The target is a bacterial DUF1905 domain-containing protein.

Target sequence: MKKYKVTGKIKRFPGKGGWFYVELNKKMSEVLRPLVKNRWPALLAASFTLNQTSWKSSIMPIKEGPLFIALPAKIRKCEQLEEGQKVNIEFLLSDNRIF

Starting nanobody, numbered sequentially like the target: QVQLQESGGGLVQAGGSLRLSCAASGSIDDFNFYTWYRQAPGKQREWVATMIPDVLLYYASSVEGRFTLSRDNAKNTVYLQMNSLKPEDTAVYYCNLYSGGRQYWGQGTQVTVSS

Nothing here has been tested in the lab: all structures and effects on binding are computed.

## Variant 1: P53L+Q103N

Problem: Binder Pro53 in CDR2 has no steady target contact, while Gln103 in CDR3 rests against target Phe99. What does P53L+Q103N do?

Solution: Predicted affinity falls sharply, and no reliable pose emerges. Either substitution could be responsible, so the starting design remains the template.

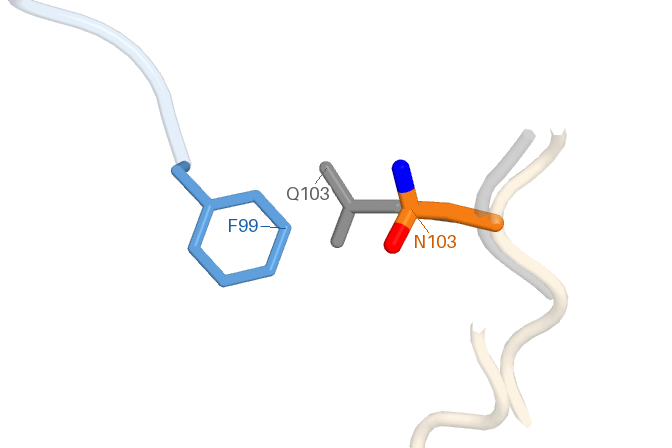
Q103N, overlaid on the earlier pose, near target Phe99, with the old side chain gray, the new one orange and target residues blue. These views use one predicted model apiece and draw its polar contacts as dashes; only those that persist from model to model count as bonds in the text.

## Variant 2: P53L

Problem: What happens with P53L alone, at the proline that makes no lasting contact?

Solution: It is strongly disfavored by the calculation, again without a dependable pose. Proline restricts the backbone, so it may shape CDR2 even without touching the target.

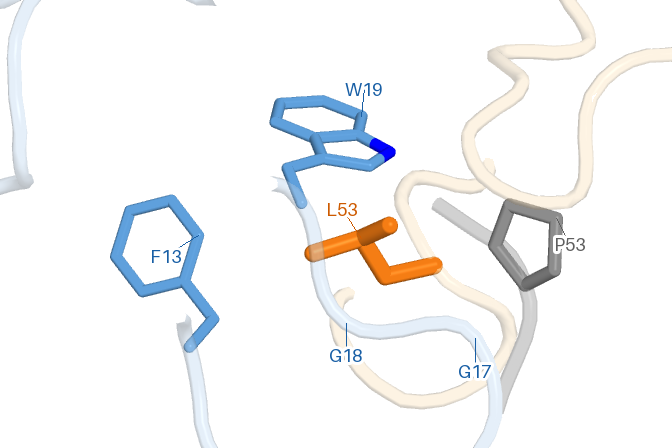
P53L, overlaid on the earlier pose, near target Phe13 and Trp19.

## Variant 3: F31T+F33V

Problem: In CDR1, Phe31 lies against target Trp19, Met60, Ala70 and Pro72, and Phe33 against Trp19, Leu43, Met60 and Phe99. How does F31T+F33V fare?

Solution: The predicted effect is large and positive, and this becomes the template. Thr31 keeps target Trp19, Ala70 and Pro72, while Val33 keeps Leu43 and Met60. Binder Asp30 takes over from Asp29 against target Pro72 and Ala73. Smaller side chains may let the loop settle better, though neither can be credited alone.

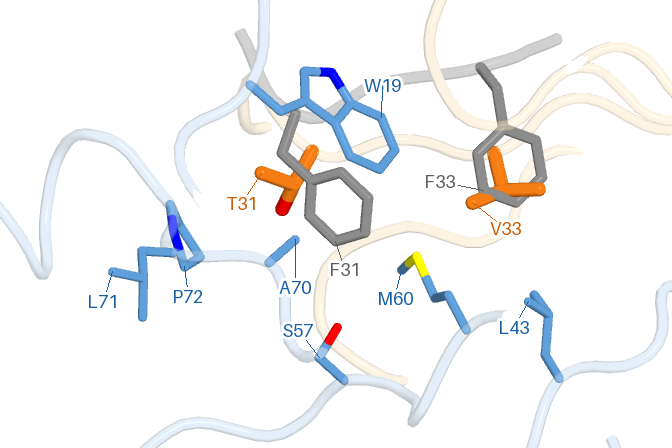
F31T+F33V among target Trp19, Leu43, Met60, Ala70 and Pro72.

## Variant 4: P53I

Problem: In the new template, Pro53 touches target Phe13 and Trp19. Does P53I suit this aromatic patch?

Solution: The variant is less likely to bind, by the model. Ile53 adds target Met60 and a backbone hydrogen bond to Trp19, but binder Asp30 loses its own bond to Trp19 and its salt bridge to target Arg76. The local gain seems to cost CDR1 its anchoring.

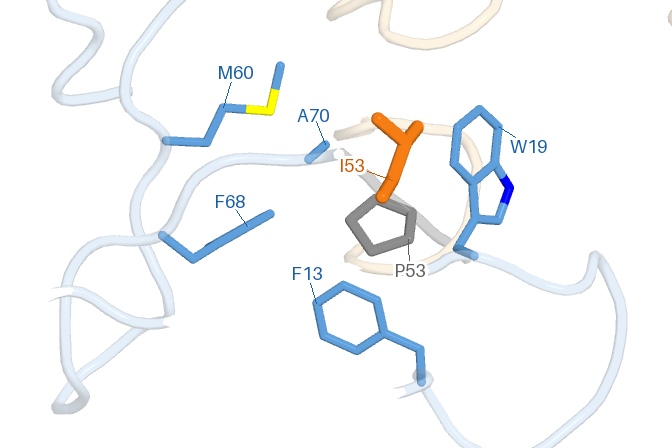
P53I near target Phe13, Trp19 and Met60.

## Variant 5: T31F+N32Y

Problem: Binder Thr31 sits against target Trp19, Ala70 and Pro72, and Asn32 only grazes Trp19. What follows from T31F+N32Y?

Solution: Predicted affinity drops steeply, with no trustworthy pose. Adjacent rings may crowd CDR1, but their effects cannot be separated here.

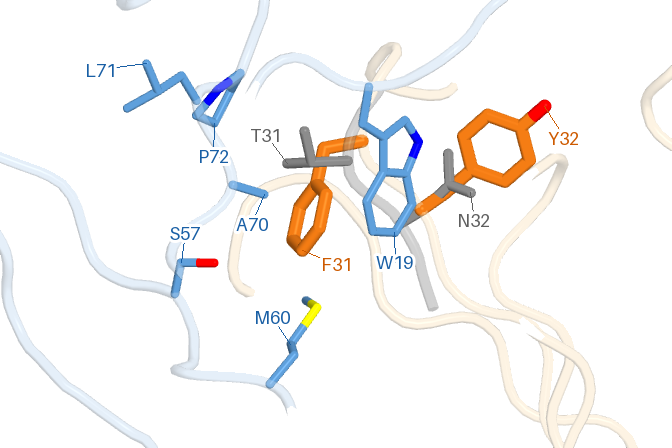
T31F+N32Y near target Trp19, Met60, Ala70 and Pro72.

## Variant 6: D29E+G100A

Problem: Asp29 in CDR1 brushes target Pro72, and Gly100 in CDR3 brushes target Lys56. What is the effect of D29E+G100A?

Solution: The pair is predicted to be deleterious. Glu29 finds no steady partner, and Ala100 stays marginal. Binder Thr31, Val33 and Pro53 lose target Pro72, Leu43 and Phe13 respectively, suggesting that small changes at the rim can loosen the center.

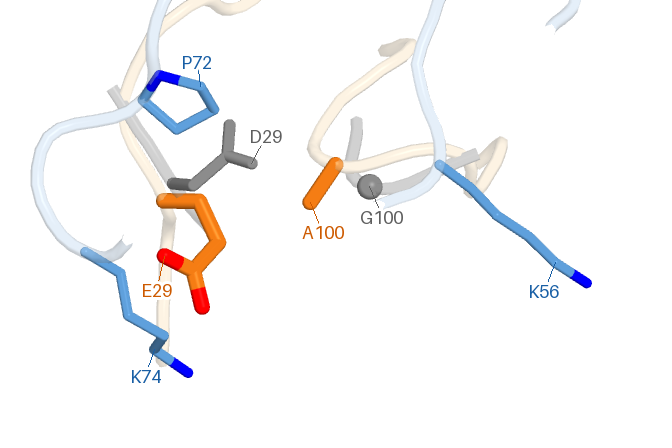
D29E+G100A near target Lys56, Pro72 and Lys74.

## Variant 7: D30F+I52Y

Problem: Binder Asp30 pairs with target Arg76, hydrogen-bonds with Trp19 and Ala73, and touches Pro72. Ile52 in CDR2 meets target Trp19, Met60 and Pro61. How does D30F+I52Y compare?

Solution: The calculation disfavors it. Tyr52 adds target Trp40 and a hydrogen bond to the Ala42 backbone, but Phe30 retains only Pro72. The extra packing probably cannot repay the lost polar contacts.

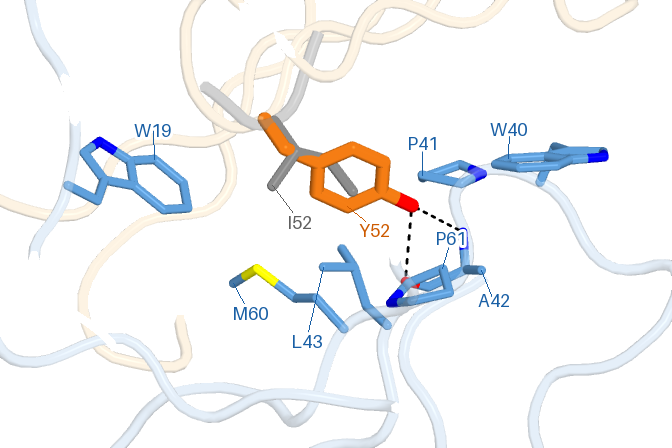
I52Y among target Trp19, Trp40, Ala42, Met60 and Pro61.

## Variant 8: D30L+Y98K

Problem: Binder Asp30 holds the salt bridge to target Arg76. Tyr98 in CDR3 lies against target Leu43 and Phe99 and hydrogen-bonds to Ser57 and Ser58. What does D30L+Y98K bring?

Solution: The predicted effect is strongly negative, and the model cannot place the binder with confidence. Leucine cannot form a salt bridge and lysine lacks tyrosine's flat ring, so both loops may lose their hold.

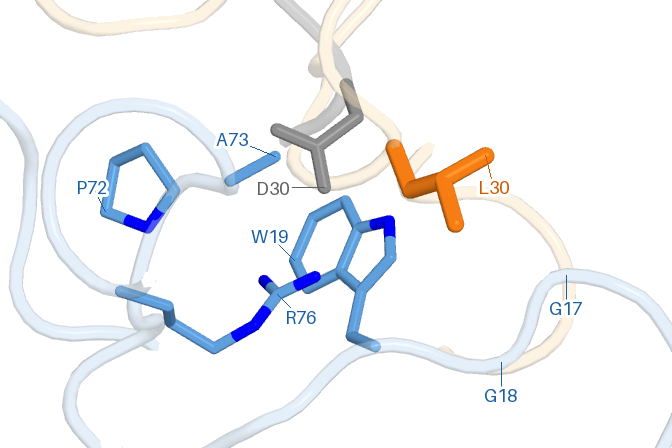
D30L near target Trp19, Pro72, Ala73 and Arg76.

## Variant 9: T31F+L56M

Problem: Binder Thr31 contacts target Trp19, Ala70 and Pro72, while Leu56 in CDR2 nestles against target Phe13, Ile62 and Phe68. Does T31F+L56M fit these nonpolar surfaces?

Solution: This variant is far less likely to bind, by the model, and has no convincing pose. Both new residues are hydrophobic, so shape may be at issue, but neither is tested alone.

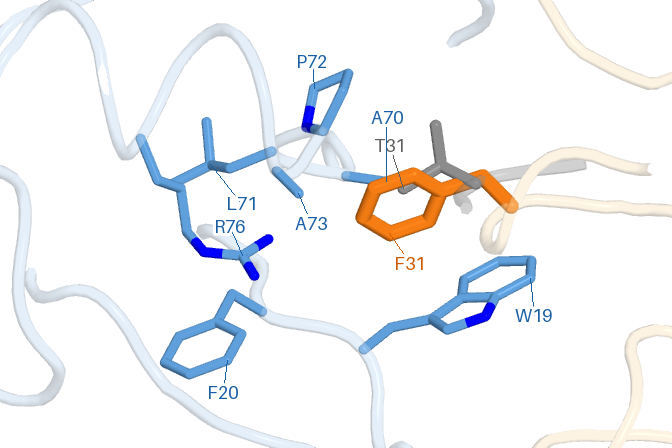
T31F near target Trp19, Ala70 and Pro72.

## Variant 10: N32Y

Problem: Binder Asn32 makes only glancing contact with target Trp19. What does N32Y do by itself?

Solution: Predicted affinity falls a long way. Tyr32 still hardly reaches Trp19, while binder Thr31 loses target Pro72, and Pro53 and Leu56 lose target Phe13. The ring appears to disturb its neighbors without gaining anything, which could also account for variant 5.

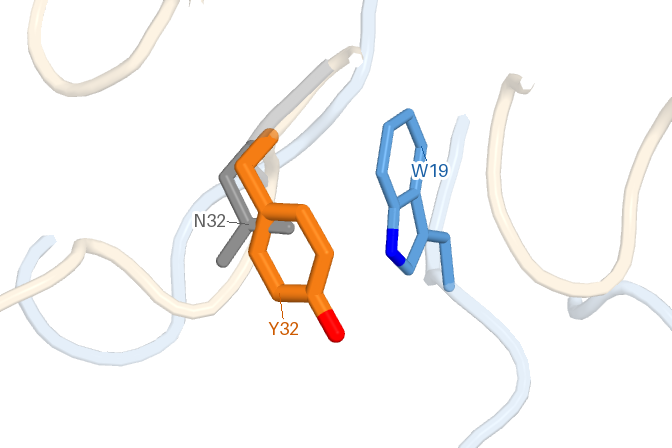
N32Y beside target Trp19.

## Variant 11: Y98N

Problem: Binder Tyr98 spans target Leu43, Ser57, Ser58 and Phe99, hydrogen-bonding to both serines. How does Y98N perform?

Solution: It is predicted to be highly deleterious. Asn98 keeps only Leu43, and the backbone hydrogen bond between binder Gly101 and target Lys56 also disappears. Asparagine is polar but presumably too short to bridge the nonpolar patch and the serines.

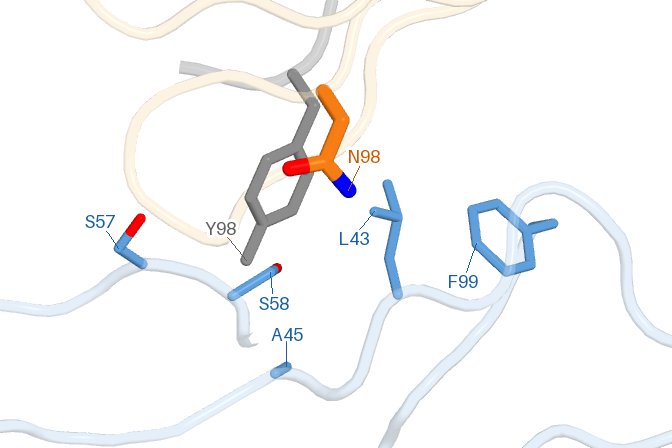
Y98N near target Leu43, Ser57, Ser58 and Phe99.

## Variant 12: T50N+G101P

Problem: Thr50 in CDR2 rests on target Pro41, and Gly101 in CDR3 bonds backbone to backbone with target Lys56. What comes of T50N+G101P?

Solution: The predicted effect is negative. Asn50 only skims target Trp40 and Pro41. Pro101 touches Lys56 without the hydrogen bond, consistent with proline having no backbone NH. Either loss could matter.

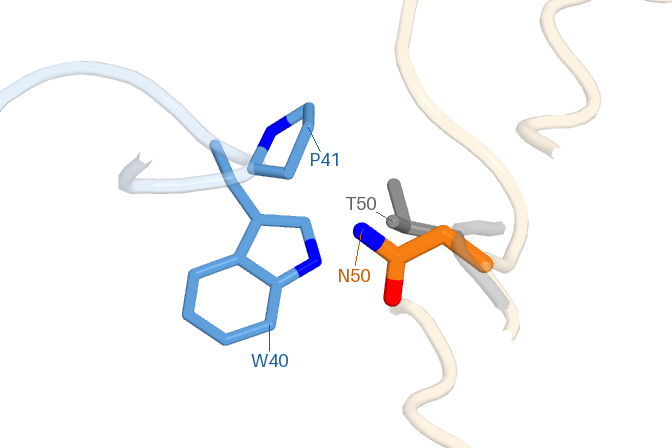
T50N near target Trp40 and Pro41.

## Variant 13: D29A

Problem: Binder Asp29 scarcely touches target Pro72. Does D29A make a difference?

Solution: The calculation strongly disfavors it and yields no reliable pose. The direct contacts do not explain this. Aspartate may help shape CDR1, a job that alanine and the longer glutamate could both do poorly.

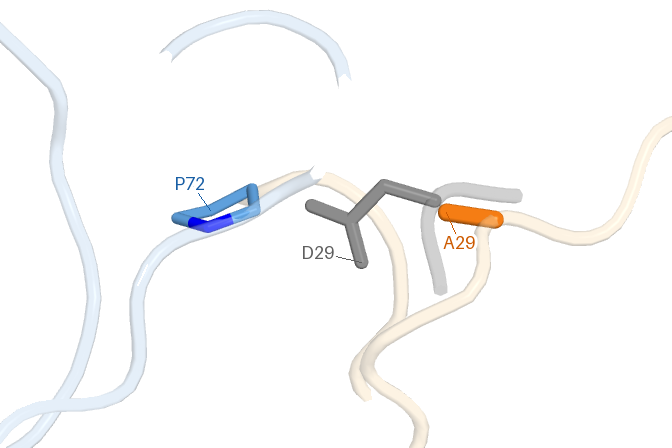
D29A near target Pro72.

## Variant 14: G101R

Problem: Binder Gly101 meets target Lys56 through a backbone hydrogen bond. What is the outcome of G101R?

Solution: Predicted affinity drops markedly. Arg101 brings a positive charge close to Lys56, the hydrogen bond is gone, and binder Tyr98 stops packing against target Ser57. Repulsion probably contributes, though proline also loses the bond, suggesting that this spot suits glycine's small size and flexibility.

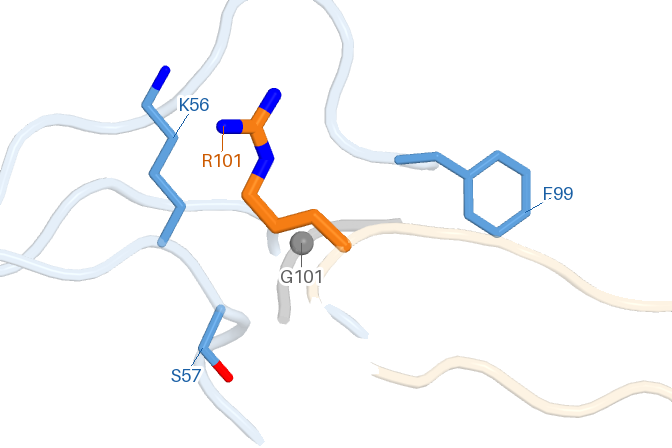
G101R near target Lys56, Ser57 and Phe99.

## Variant 15: T31L+T50Y

Problem: Binder Thr31 touches target Trp19, Ala70 and Pro72, and Thr50 touches target Pro41. How does T31L+T50Y affect the complex?

Solution: The model rates it much less likely to bind. Both new residues keep the same partners, but binder Asp30 loses its packing on target Pro72 and Ala73 and its salt bridge to Arg76. Added bulk at either site may displace it.

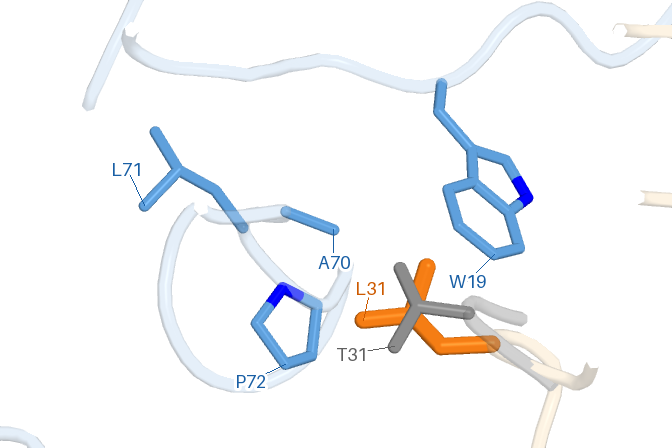
T31L near target Trp19, Ala70 and Pro72.

## Variant 16: T31F+V55G

Problem: Binder Thr31 lies beside target Trp19, Ala70 and Pro72, while Val55 in CDR2 leans on target Phe13. What results from T31F+V55G?

Solution: Predicted affinity falls. The pose shifts, Phe31 reaches target Met60, and Gly55 has no steady contact. Binder Asp29 replaces Asp30 against target Pro72, echoing the starting design. Phe31 may promote that older arrangement, though the missing valine could also contribute.

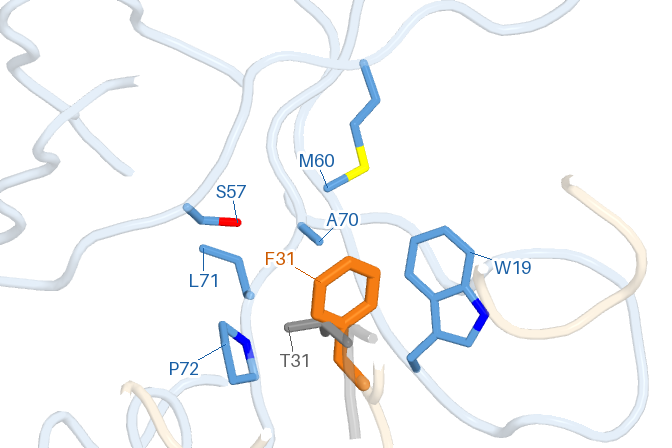
T31F among target Trp19, Met60, Ala70 and Pro72.

## Variant 17: T50Y

Problem: Binder Thr50 contacts target Pro41. What does T50Y do on its own?

Solution: The predicted effect is large and negative. Tyr50 adds target Trp40, but binder Ile52 loses target Pro61, and Pro53 and Leu56 lose target Phe13. The ring may wedge CDR2 away, and could be enough to explain variant 15.

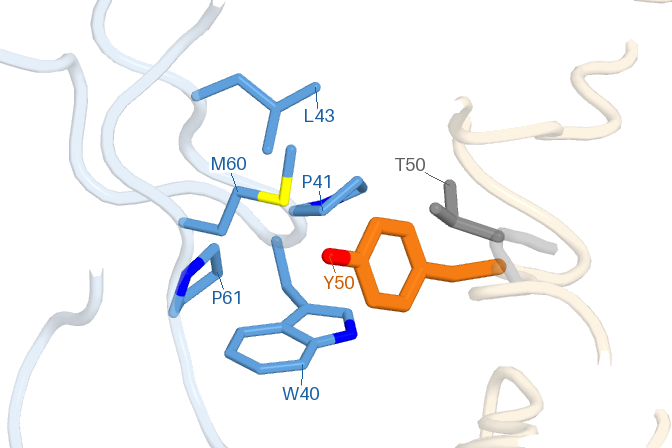
T50Y near target Trp40, Pro41 and Pro61.

## Variant 18: Y58R

Problem: Tyr58 in CDR2 lies against target Trp40 and Lys63 and hydrogen-bonds to the Pro61 and Lys63 backbones. How does Y58R fare?

Solution: It is predicted to be beneficial and becomes the template. Arg58 keeps only Trp40, where a cation can interact favorably with the aromatic ring. Binder Val55 gains target Ile62 and Phe68, while Leu56 moves from Phe13 and Phe68 toward Trp40 and Lys63. This repacking may outweigh the lost hydrogen bonds.

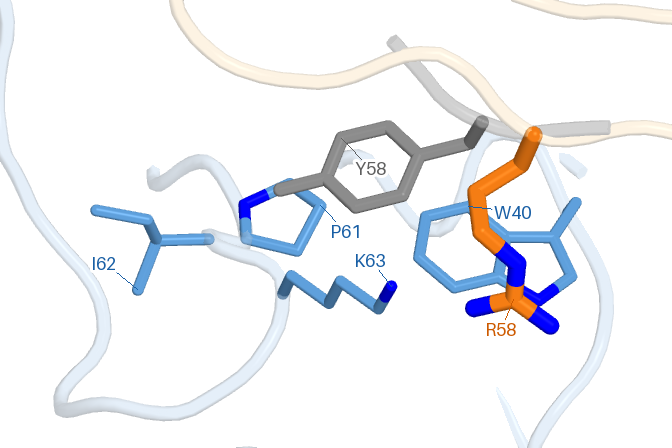
Y58R near target Trp40, Pro61 and Lys63.

## Variant 19: L56W

Problem: Binder Leu56 now sits among target Trp40, Ile62 and Lys63. What does L56W change?

Solution: The calculation disfavors it heavily. Trp56 gives up those partners for target Pro61, and binder Asp30 loses target Pro72. Despite some new framework contacts, the indole seems too large for leucine's place.

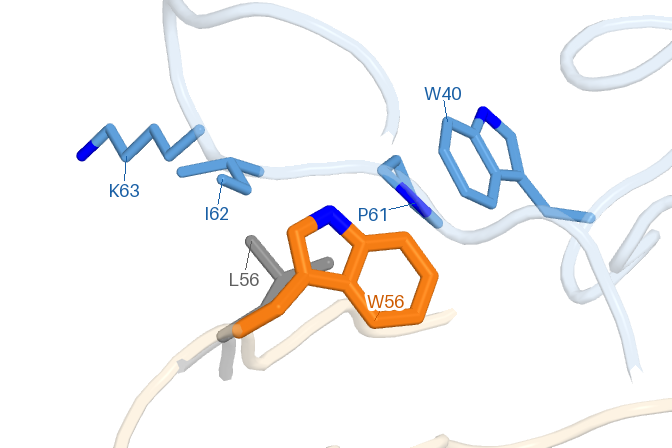
L56W near target Trp40, Pro61, Ile62 and Lys63.

## What the target wants

The best design is variant 18, carrying F31T+F33V+Y58R. Its modelled interface is confident, and its predicted affinity is far above that of the start.

Final sequence: QVQLQESGGGLVQAGGSLRLSCAASGSIDDTNVYTWYRQAPGKQREWVATMIPDVLLRYASSVEGRFTLSRDNAKNTVYLQMNSLKPEDTAVYYCNLYSGGRQYWGQGTQVTVSS

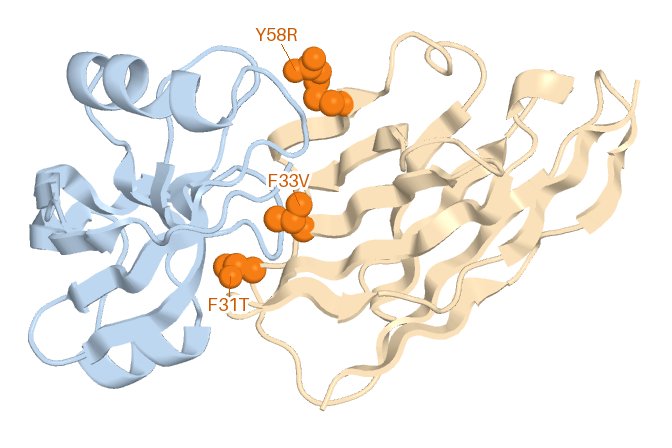
The final complex, with the target pale blue, the binder pale orange and side chains that differ from the start as orange spheres.

In CDR1, the predictions favor an acidic Asp30 paired with target Arg76 and hydrogen-bonded to Trp19 and Ala73. They prefer compact Thr31 and Val33, as a pair, over phenylalanines against the target's Trp19, Leu43, Met60 and Ala70. Binder Asp29 and Asn32 are worth keeping despite their light contacts.

In CDR2, they favor a small Thr50 on target Pro41, a rigid Pro53, and aliphatic Ile52, Val55 and Leu56 across the target's Phe13, Trp19, Trp40, Ile62 and Phe68. Binder Arg58 joins framework Trp47 against target Trp40. In CDR3, they favor Tyr98, whose ring and hydroxyl link target Leu43 to Ser57 and Ser58, and Gly101 for its backbone bond to target Lys56.

The predictions argue against large rings at binder positions 32, 50 and 56, a positive charge beside target Lys56, and any extra packing that pulls binder Asp30 away from its partners.